# Nanobody mutations against an archaeal threonyl-tRNA synthetase editing domain

The target was an archaeal protein containing a threonyl-tRNA synthetase editing domain, and the binder was a nanobody of 115 residues.

Target sequence: MKMLLVHCDYFSYLTTQRTKVAEEIASGCKSCAIKDALVIFVTAEKYDAENPSKVVGKGIEEIISKAKQLGVKNLVIFPFVHLSEQVSDSDVAMGIMEELHERLRSLGYSVDKAPFGWEKVFSLTSKGHPLAESSRTIRP

Starting nanobody: EVQLVESGGGLVQAGESLRLSCAASGSTSDILQTGWYRQPPGKQREGVAAITGNGVTLYAESVKGRFAISKANAKNTVYLQMNSLRPEDTAVYYCKVITPSGDYWGQGTQVTVSS

The predicted pose of the binder on its target:
């Protein structure tokens, strides 16, 4: 699993069109706008299928460590297949995103999960400080 | 709480223009985004355009260059200018507002574009 973590002053997205692998959304569409958030762009990889829960556990540790360092309570999990050439099957990716979402919420964070398999238009303004942008590679 | 009133829908011919309004009332000081969504006949609701609290505009590719979103902060109102309307723009148009305390939807306004 690969992650790009961006401390944003402002982050916003809007779902525009579903794809064939789109997860169901209760209203048929979703949008987000949030201030002072850690946005986590997540690519699930083929190797993550060996032990998804272990990959999620390690990912949670890295996300919490960064969130505490920054003093951030607002998180966005954003499915983003472009961090790796070794992308997982959609079912594995959806399961990883859902488990990340539920476990971070259970730890007391405000967490938005962008819907998997939807086209989205988004904007971000990074905070631009030395710790605002980081990446992680996580293996089972 | 936030209450939303949409207006400006109607029946027009292809190539004409309409202006939709979304007037917000109640706890409006912390609006993070106002967006427009549409539900075409027999289809799912889809995102059209949005404007953030800091003035960033977002557009679906299908409406880019034809539609323009703007806000009048003094009136707590967001506008969707719809130019060069096409029959495929026929839908119920919904306003949505995002705040830190929750999301709020309008009742919808019908836009019908005849050929």
């Amino acid at each position: 699993m690969k992650m790009l973590l961006v401390h944003c002053d402002y982050f916003s997205y809007l779902t525009t069109q579903r794809t064939k692998v789109a997860e169901e959304i209760a209203s048929g569409c979703k949008s987000c706008a949030i201030k002072d958030a850690l946005v986590i762009f997540v690519t699930a990889e083929k190797y993550d299928a060996e032990n998804p829960s272990k990959v999620v556990g390690k990912g949670i540790e890295e996300i919490i460590s960064k969130a505490k360092q920054l003093g951030v309570k607002n998180l966005v999990i954003f499915p983003f297949v472009h961090l790796s050439e070794q992308v997982s099957d959609s079912d594995v990716a959806m399961g990883i995103m859902e488990e990340l979402h539920e476990r971070l919420r259970s730890l007391g964070y405000s967490v938005d999960k962008a819907p998997f398999g939807w086209e989205k238009v988004f904007s971000l303004t990074s905070k631009g400080h030395p710790l605002a942008e980081s990446s992680r590679t996580i293996r089972p | 709480e936030v209450q939303l009133v949409e207006s400006g829908g109607g029946l027009v011919q292809a190539g004409e223009s309409l202006r939709l309004s979304c007037a917000a009332s109640g706890s409006t000081s912390d609006i993070l985004q106002t967006g427009w969504y549409r539900q075409p006949p027999g289809k799912q609701r889809e995102g059209v355009a949005a404007i953030t609290g800091n003035g960033v505009t977002l557009y679906a590719e299908s409406v880019k260059g034809r539609f323009a979103i703007s806000k009048a902060n003094a009136k707590n109102t967001v506008y969707l200018q719809m130019n060069s309307l096409r029959p495929e723009d026929t839908a119920v148009y919904y306003c949505k507002v995002i705040t830190p305390s929750g999301d709020y939807w309008g009742q919808g306004t019908q836009v019908t574009v005849s050929s």

All structures and outcomes here were computed, and none was tested experimentally. Numbering is sequential along each chain, without an antibody scheme.

The starting nanobody lay against the target's strands. Its CDR1 and CDR2 loops gathered around target Y10, while binder L58 reached target V121 and F122, and CDR3 covered target S31 to A33. The framework also took part: binder Y37, R45 and W105 met target C29, and binder G47 formed a backbone hydrogen bond with target T15.

Each variant was compared with the baseline, the best design up to that point.

## 1. T52->N

Binder T52, in CDR2, rested against target Y10. With asparagine there, predicted binding was essentially unchanged, and the baseline stayed. N52 touched the same tyrosine, suggesting that either small polar side chain could serve.

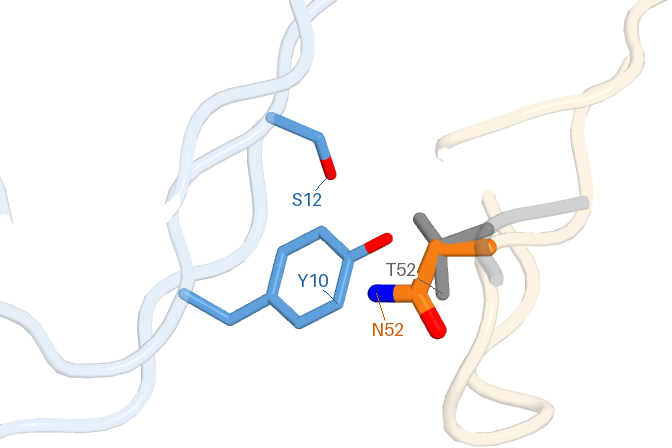
T52->N beside target Y10 and S12, with the old side chain gray, the new one orange and target residues blue. Dashes in these pictures mark polar contacts in a single prediction; the text counts only contacts that most of the models share.

## 2. G53->F

The backbone of binder G53, in CDR2, hydrogen-bonded to target Y10. Phenylalanine made predicted binding much weaker and was dropped. Its ring touched target Y10 and K35, but the hydrogen bond disappeared, as did binder N54's contact with Y10. The bulk probably disturbed the loop's close fit.

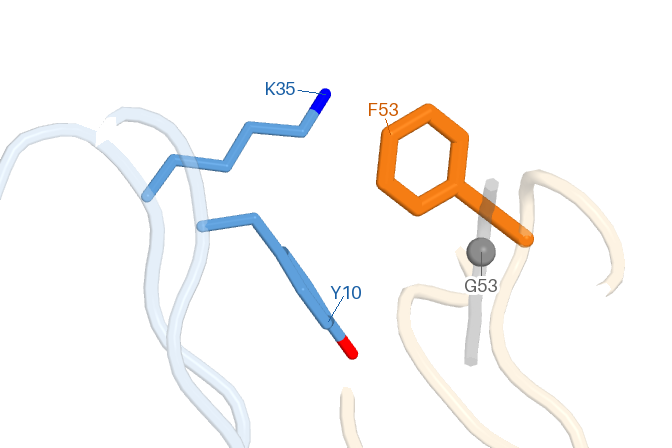
G53->F with target Y10 and K35.

## 3. L58->Y and I98->Y

Binder L58 in CDR2 lay against target V121 and F122, and binder I98 in CDR3 against target S31, C32 and A33. Predicted binding was far weaker with both tyrosines, so neither was kept. The complex could not be placed reliably. Either ring may have been too large, but their effects could not be separated.

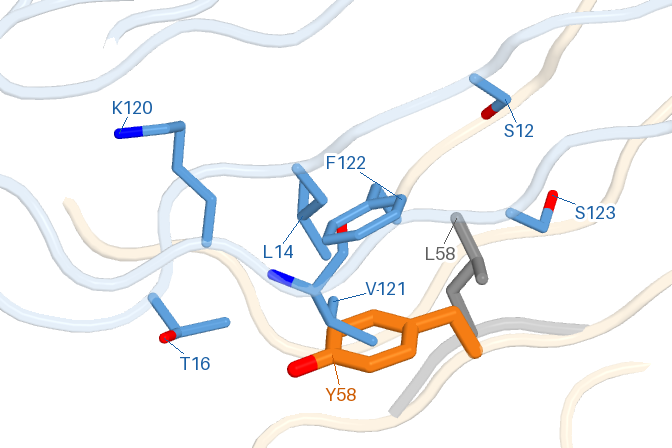
L58->Y, overlaid on the earlier design's pose, near target L14, V121 and F122.

## 4. L32->V and Y59->F

Binder L32 in CDR1 contacted target A33 and K35 and hydrogen-bonded through its backbone to target Y10; binder Y59 in CDR2 only grazed target V121. The pair gave much weaker predicted binding and was discarded. No dependable pose emerged. Valine's shorter reach may have mattered, although the lost tyrosine hydroxyl could also have contributed.

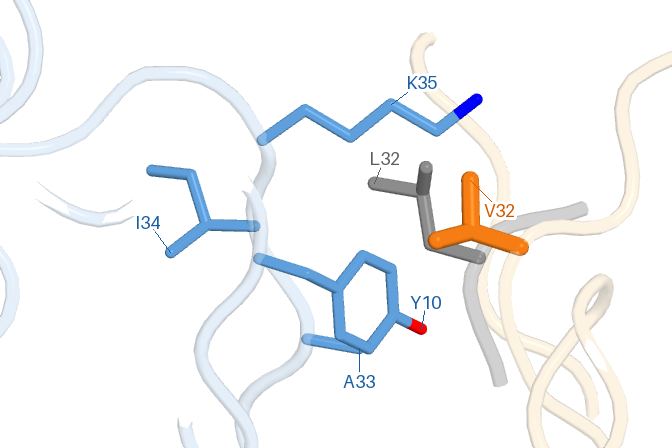
L32->V near target Y10, A33 and K35.

## 5. L58->M and I98->K

These mutations replaced the binder leucine beside target V121 and F122 and the isoleucine over target S31 to A33. Predicted binding weakened, leaving the baseline in place. M58 additionally reached target S12, L14 and S123, while K98 hydrogen-bonded to the backbone of target S31 but lost A33. Burying lysine's charge may have been costly, though neither mutation was tried alone.

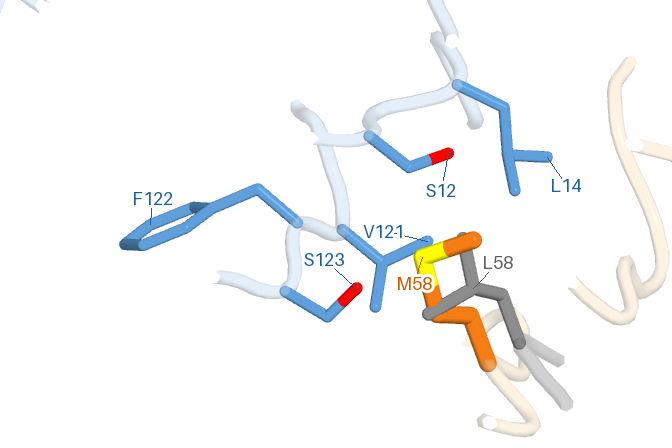
L58->M among target S12, L14, V121, F122 and S123.

## 6. Q33->L and T52->N

Binder Q33 in CDR1 hydrogen-bonded to target S12, and binder T52 touched target Y10. Predicted binding became stronger, and both mutations entered the baseline. L33 gave up the hydrogen bond and settled against target A33, while N52 kept the Y10 contact. Because T52->N alone had been neutral, leucine probably supplied the gain, placing a nonpolar side chain against alanine's methyl group.

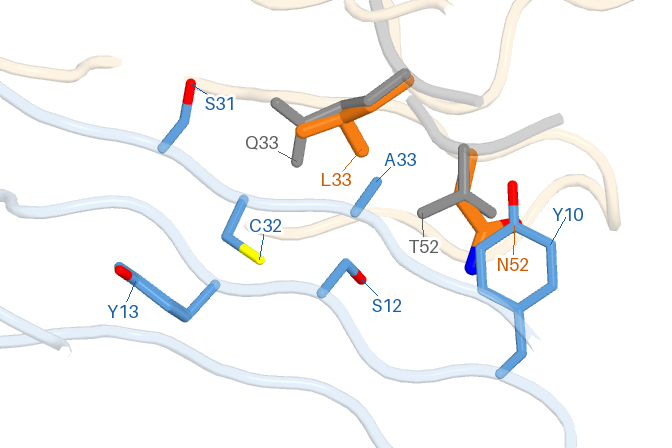
Q33->L and T52->N with target Y10, S12 and A33.

## 7. N52->D and Y59->H

Binder N52 lay against target Y10, and binder Y59 brushed target V121. This variant had weaker predicted binding and was set aside. D52 and H59 made the same contacts as their predecessors, so the contacts did not explain the decline.

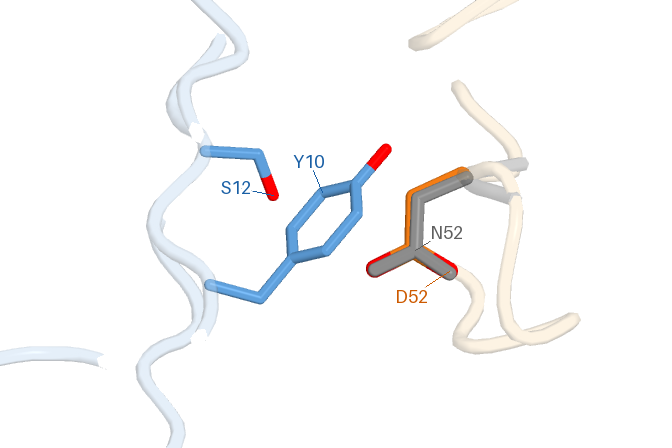
N52->D beside target Y10 and S12.

## 8. N54->D and Y59->I

Binder N54 in CDR2 touched target Y10, while binder Y59 sat at the margin by target V121. Together the mutations strengthened predicted binding, and both were carried forward.

D54 kept the Y10 contact but brought its negative charge near target D9, normally an unfavorable arrangement. I59 still only skimmed V121. Elsewhere, binder L58 gained contact with target Y13, and binder Q44 lost a hydrogen bond to target R18. These shifts offered no clear explanation, and neither mutation could be credited alone.

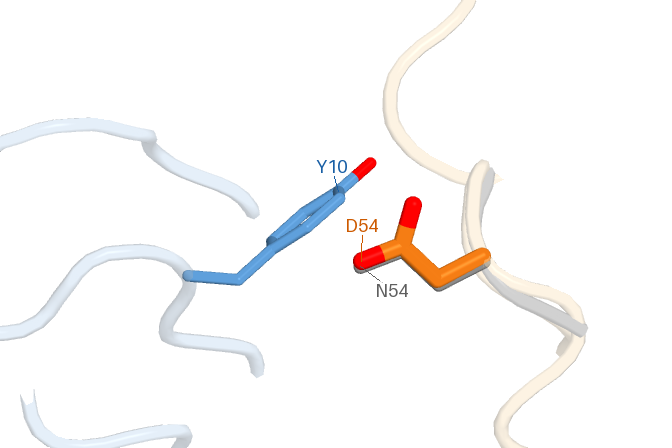
N54->D next to target Y10.

## 9. G53->F

In the updated baseline, binder G53 still made its backbone hydrogen bond to target Y10. Predicted binding was again far weaker with phenylalanine, and glycine stayed. The ring met target Y10 and K35, but binder G53's hydrogen bond, binder L32's hydrogen bond and binder D54's contact with Y10 all vanished. The added bulk apparently unsettled both loops.

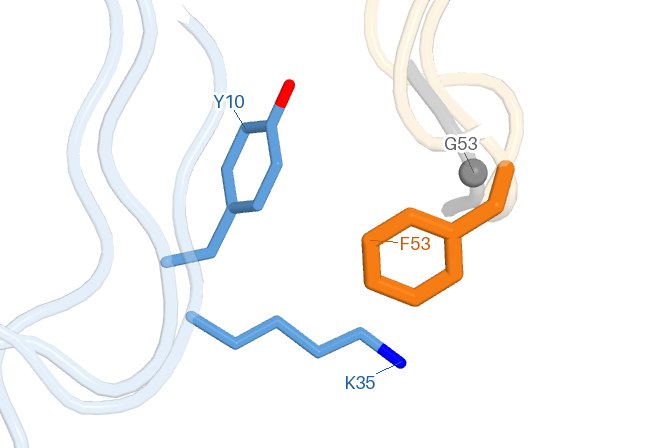
G53->F in the updated baseline, with target Y10 and K35.

## 10. L58->K and I59->Y

Binder L58 now contacted target S12, Y13 and V121 to S123, while binder I59 lightly touched V121. Much weaker predicted binding followed, and the variant was rejected. Its pose was uncertain. Since earlier baselines had accommodated Y59, lysine's charge on a largely nonpolar patch was the likelier cause, though this was not isolated.

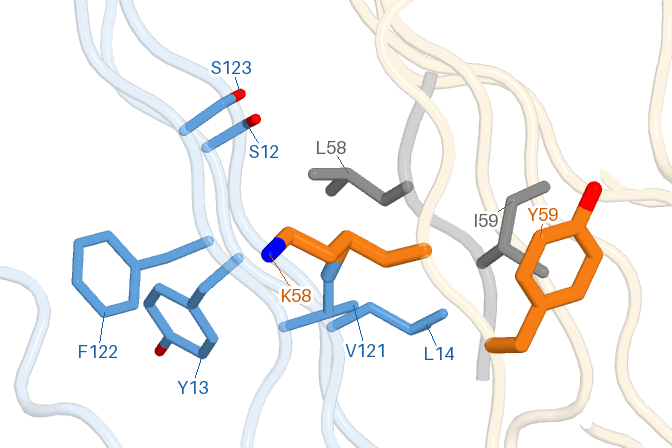
L58->K and I59->Y near target Y13, V121 and F122.

## 11. I98->L

Binder I98 spanned target S31, C32 and A33. Leucine weakened predicted binding and was not adopted. L98 retained S31 and C32 but missed A33, suggesting that the differently branched side chain fitted less well in this baseline.

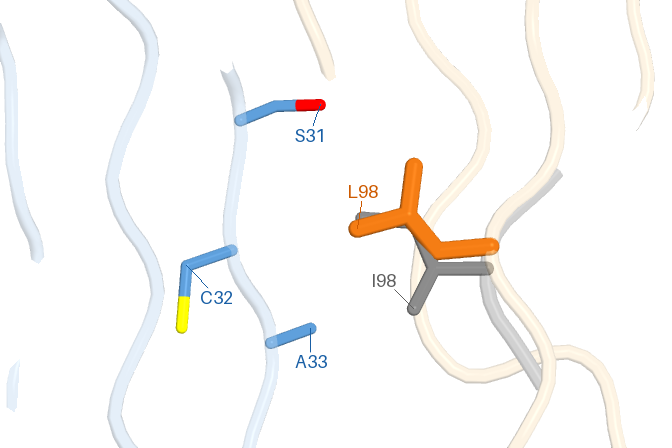
I98->L over target S31, C32 and A33.

## 12. K96->I

Binder K96 in CDR3 hydrogen-bonded to target S31. With isoleucine, predicted binding was stronger, and this variant became the baseline.

I96 hardly reached S31. However, binder Y37 gained hydrogen bonds to the backbones of target T15 and K30, and binder L33 reached target S12. Binder L58 lost S12, and binder A60 lost target T16. Removing a long, charged side chain may have let the neighboring surfaces settle together more favorably.

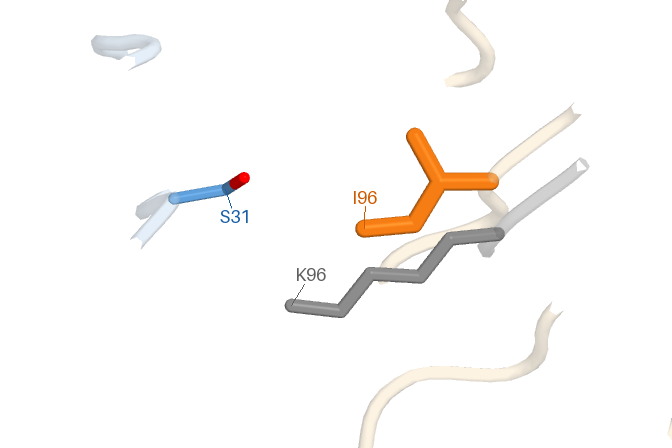
K96->I beside target S31.

## 13. N52->Y and G53->H

Binder N52 rested on target Y10, to which binder G53's backbone was hydrogen-bonded. Predicted binding became much weaker, and neither mutation was retained. Y52 added hydrogen bonds to target S12, but H53 merely grazed target K35, and the backbone bonds from binder positions 32 and 53 to Y10 were lost. This resembled G53->F, although Y52 may have shared responsibility.

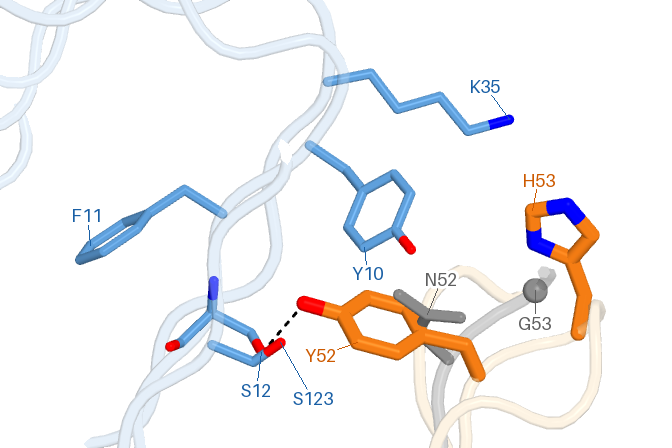
N52->Y and G53->H around target Y10, S12 and K35.

## 14. L58->F and I98->D

Binder L58 covered target V121 to S123, and binder I98 covered target S31 to A33. The combination left predicted binding far weaker, so the baseline held. No trustworthy pose was obtained. A bulky ring at 58, a buried charge at 98, or both could have been responsible.

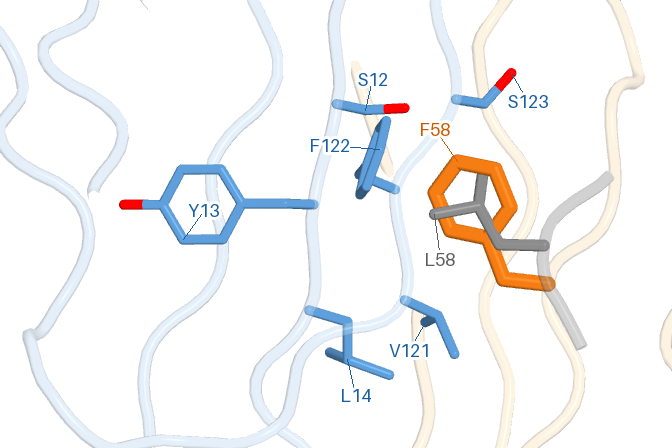
L58->F near target V121, F122 and S123.

## 15. I98->L

Binder I98 still lay over target S31 to A33, now with I96 nearby. Predicted binding stayed about the same with leucine, and the baseline kept isoleucine. This time L98 preserved the A33 contact, although binder E46 lost a hydrogen bond to target Q17. Leucine's fit seemed to depend on its surroundings.

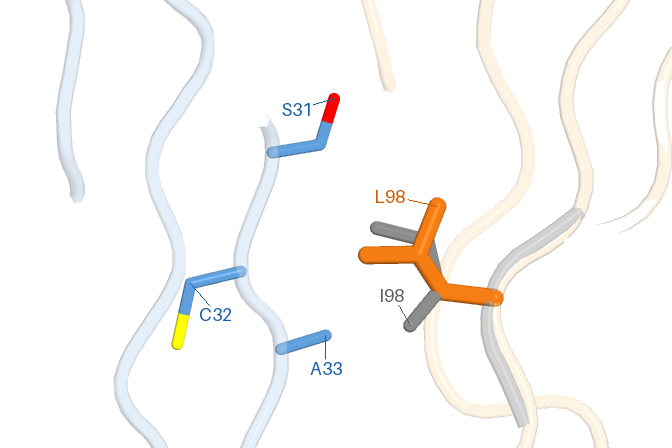
I98->L in the baseline carrying I96, with target S31, C32 and A33.

## The final design

Variant 12 was the best overall, carrying Q33->L, T52->N, N54->D, Y59->I and K96->I. Its predicted binding was much stronger than the starting design's, and its interface was modelled with confidence.

Final nanobody: EVQLVESGGGLVQAGESLRLSCAASGSTSDILLTGWYRQPPGKQREGVAAINGDGVTLIAESVKGRFAISKANAKNTVYLQMNSLRPEDTAVYYCIVITPSGDYWGQGTQVTVSS

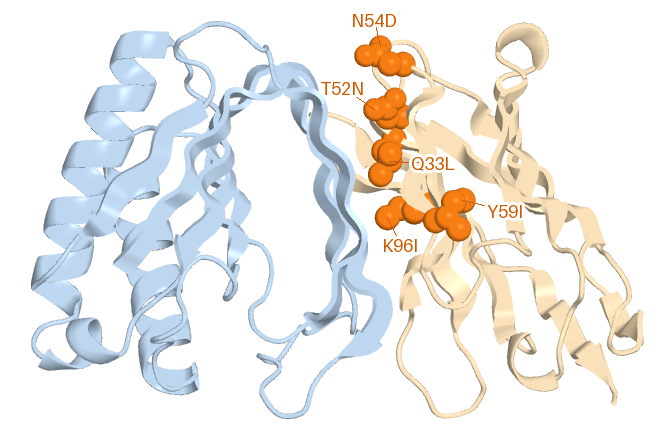
The final complex, with the target pale blue, the binder pale orange and side chains differing from the start as orange spheres.

## What this target wants from a binder

Around target Y10, the predictions favored glycine at binder 53, a small neutral polar residue at 52, and intact backbone hydrogen bonds from 32 and 53. D54 and I59 were favored as a pair, for unclear reasons.

Elsewhere they favored aliphatic side chains: leucines at binder 32 and 33 against target A33, leucine at 58 against target V121 and F122, isoleucine over lysine at 96, and isoleucine, or sometimes leucine, at 98. The framework, left unmutated, completed the interface through Y37, R45, E46, G47 and W105.

The predictions argued against bulky residues at binder 53 and, less certainly because those mutations came in pairs, against rings or charges at 58 and 98. A new side-chain hydrogen bond was no guarantee of stronger predicted binding.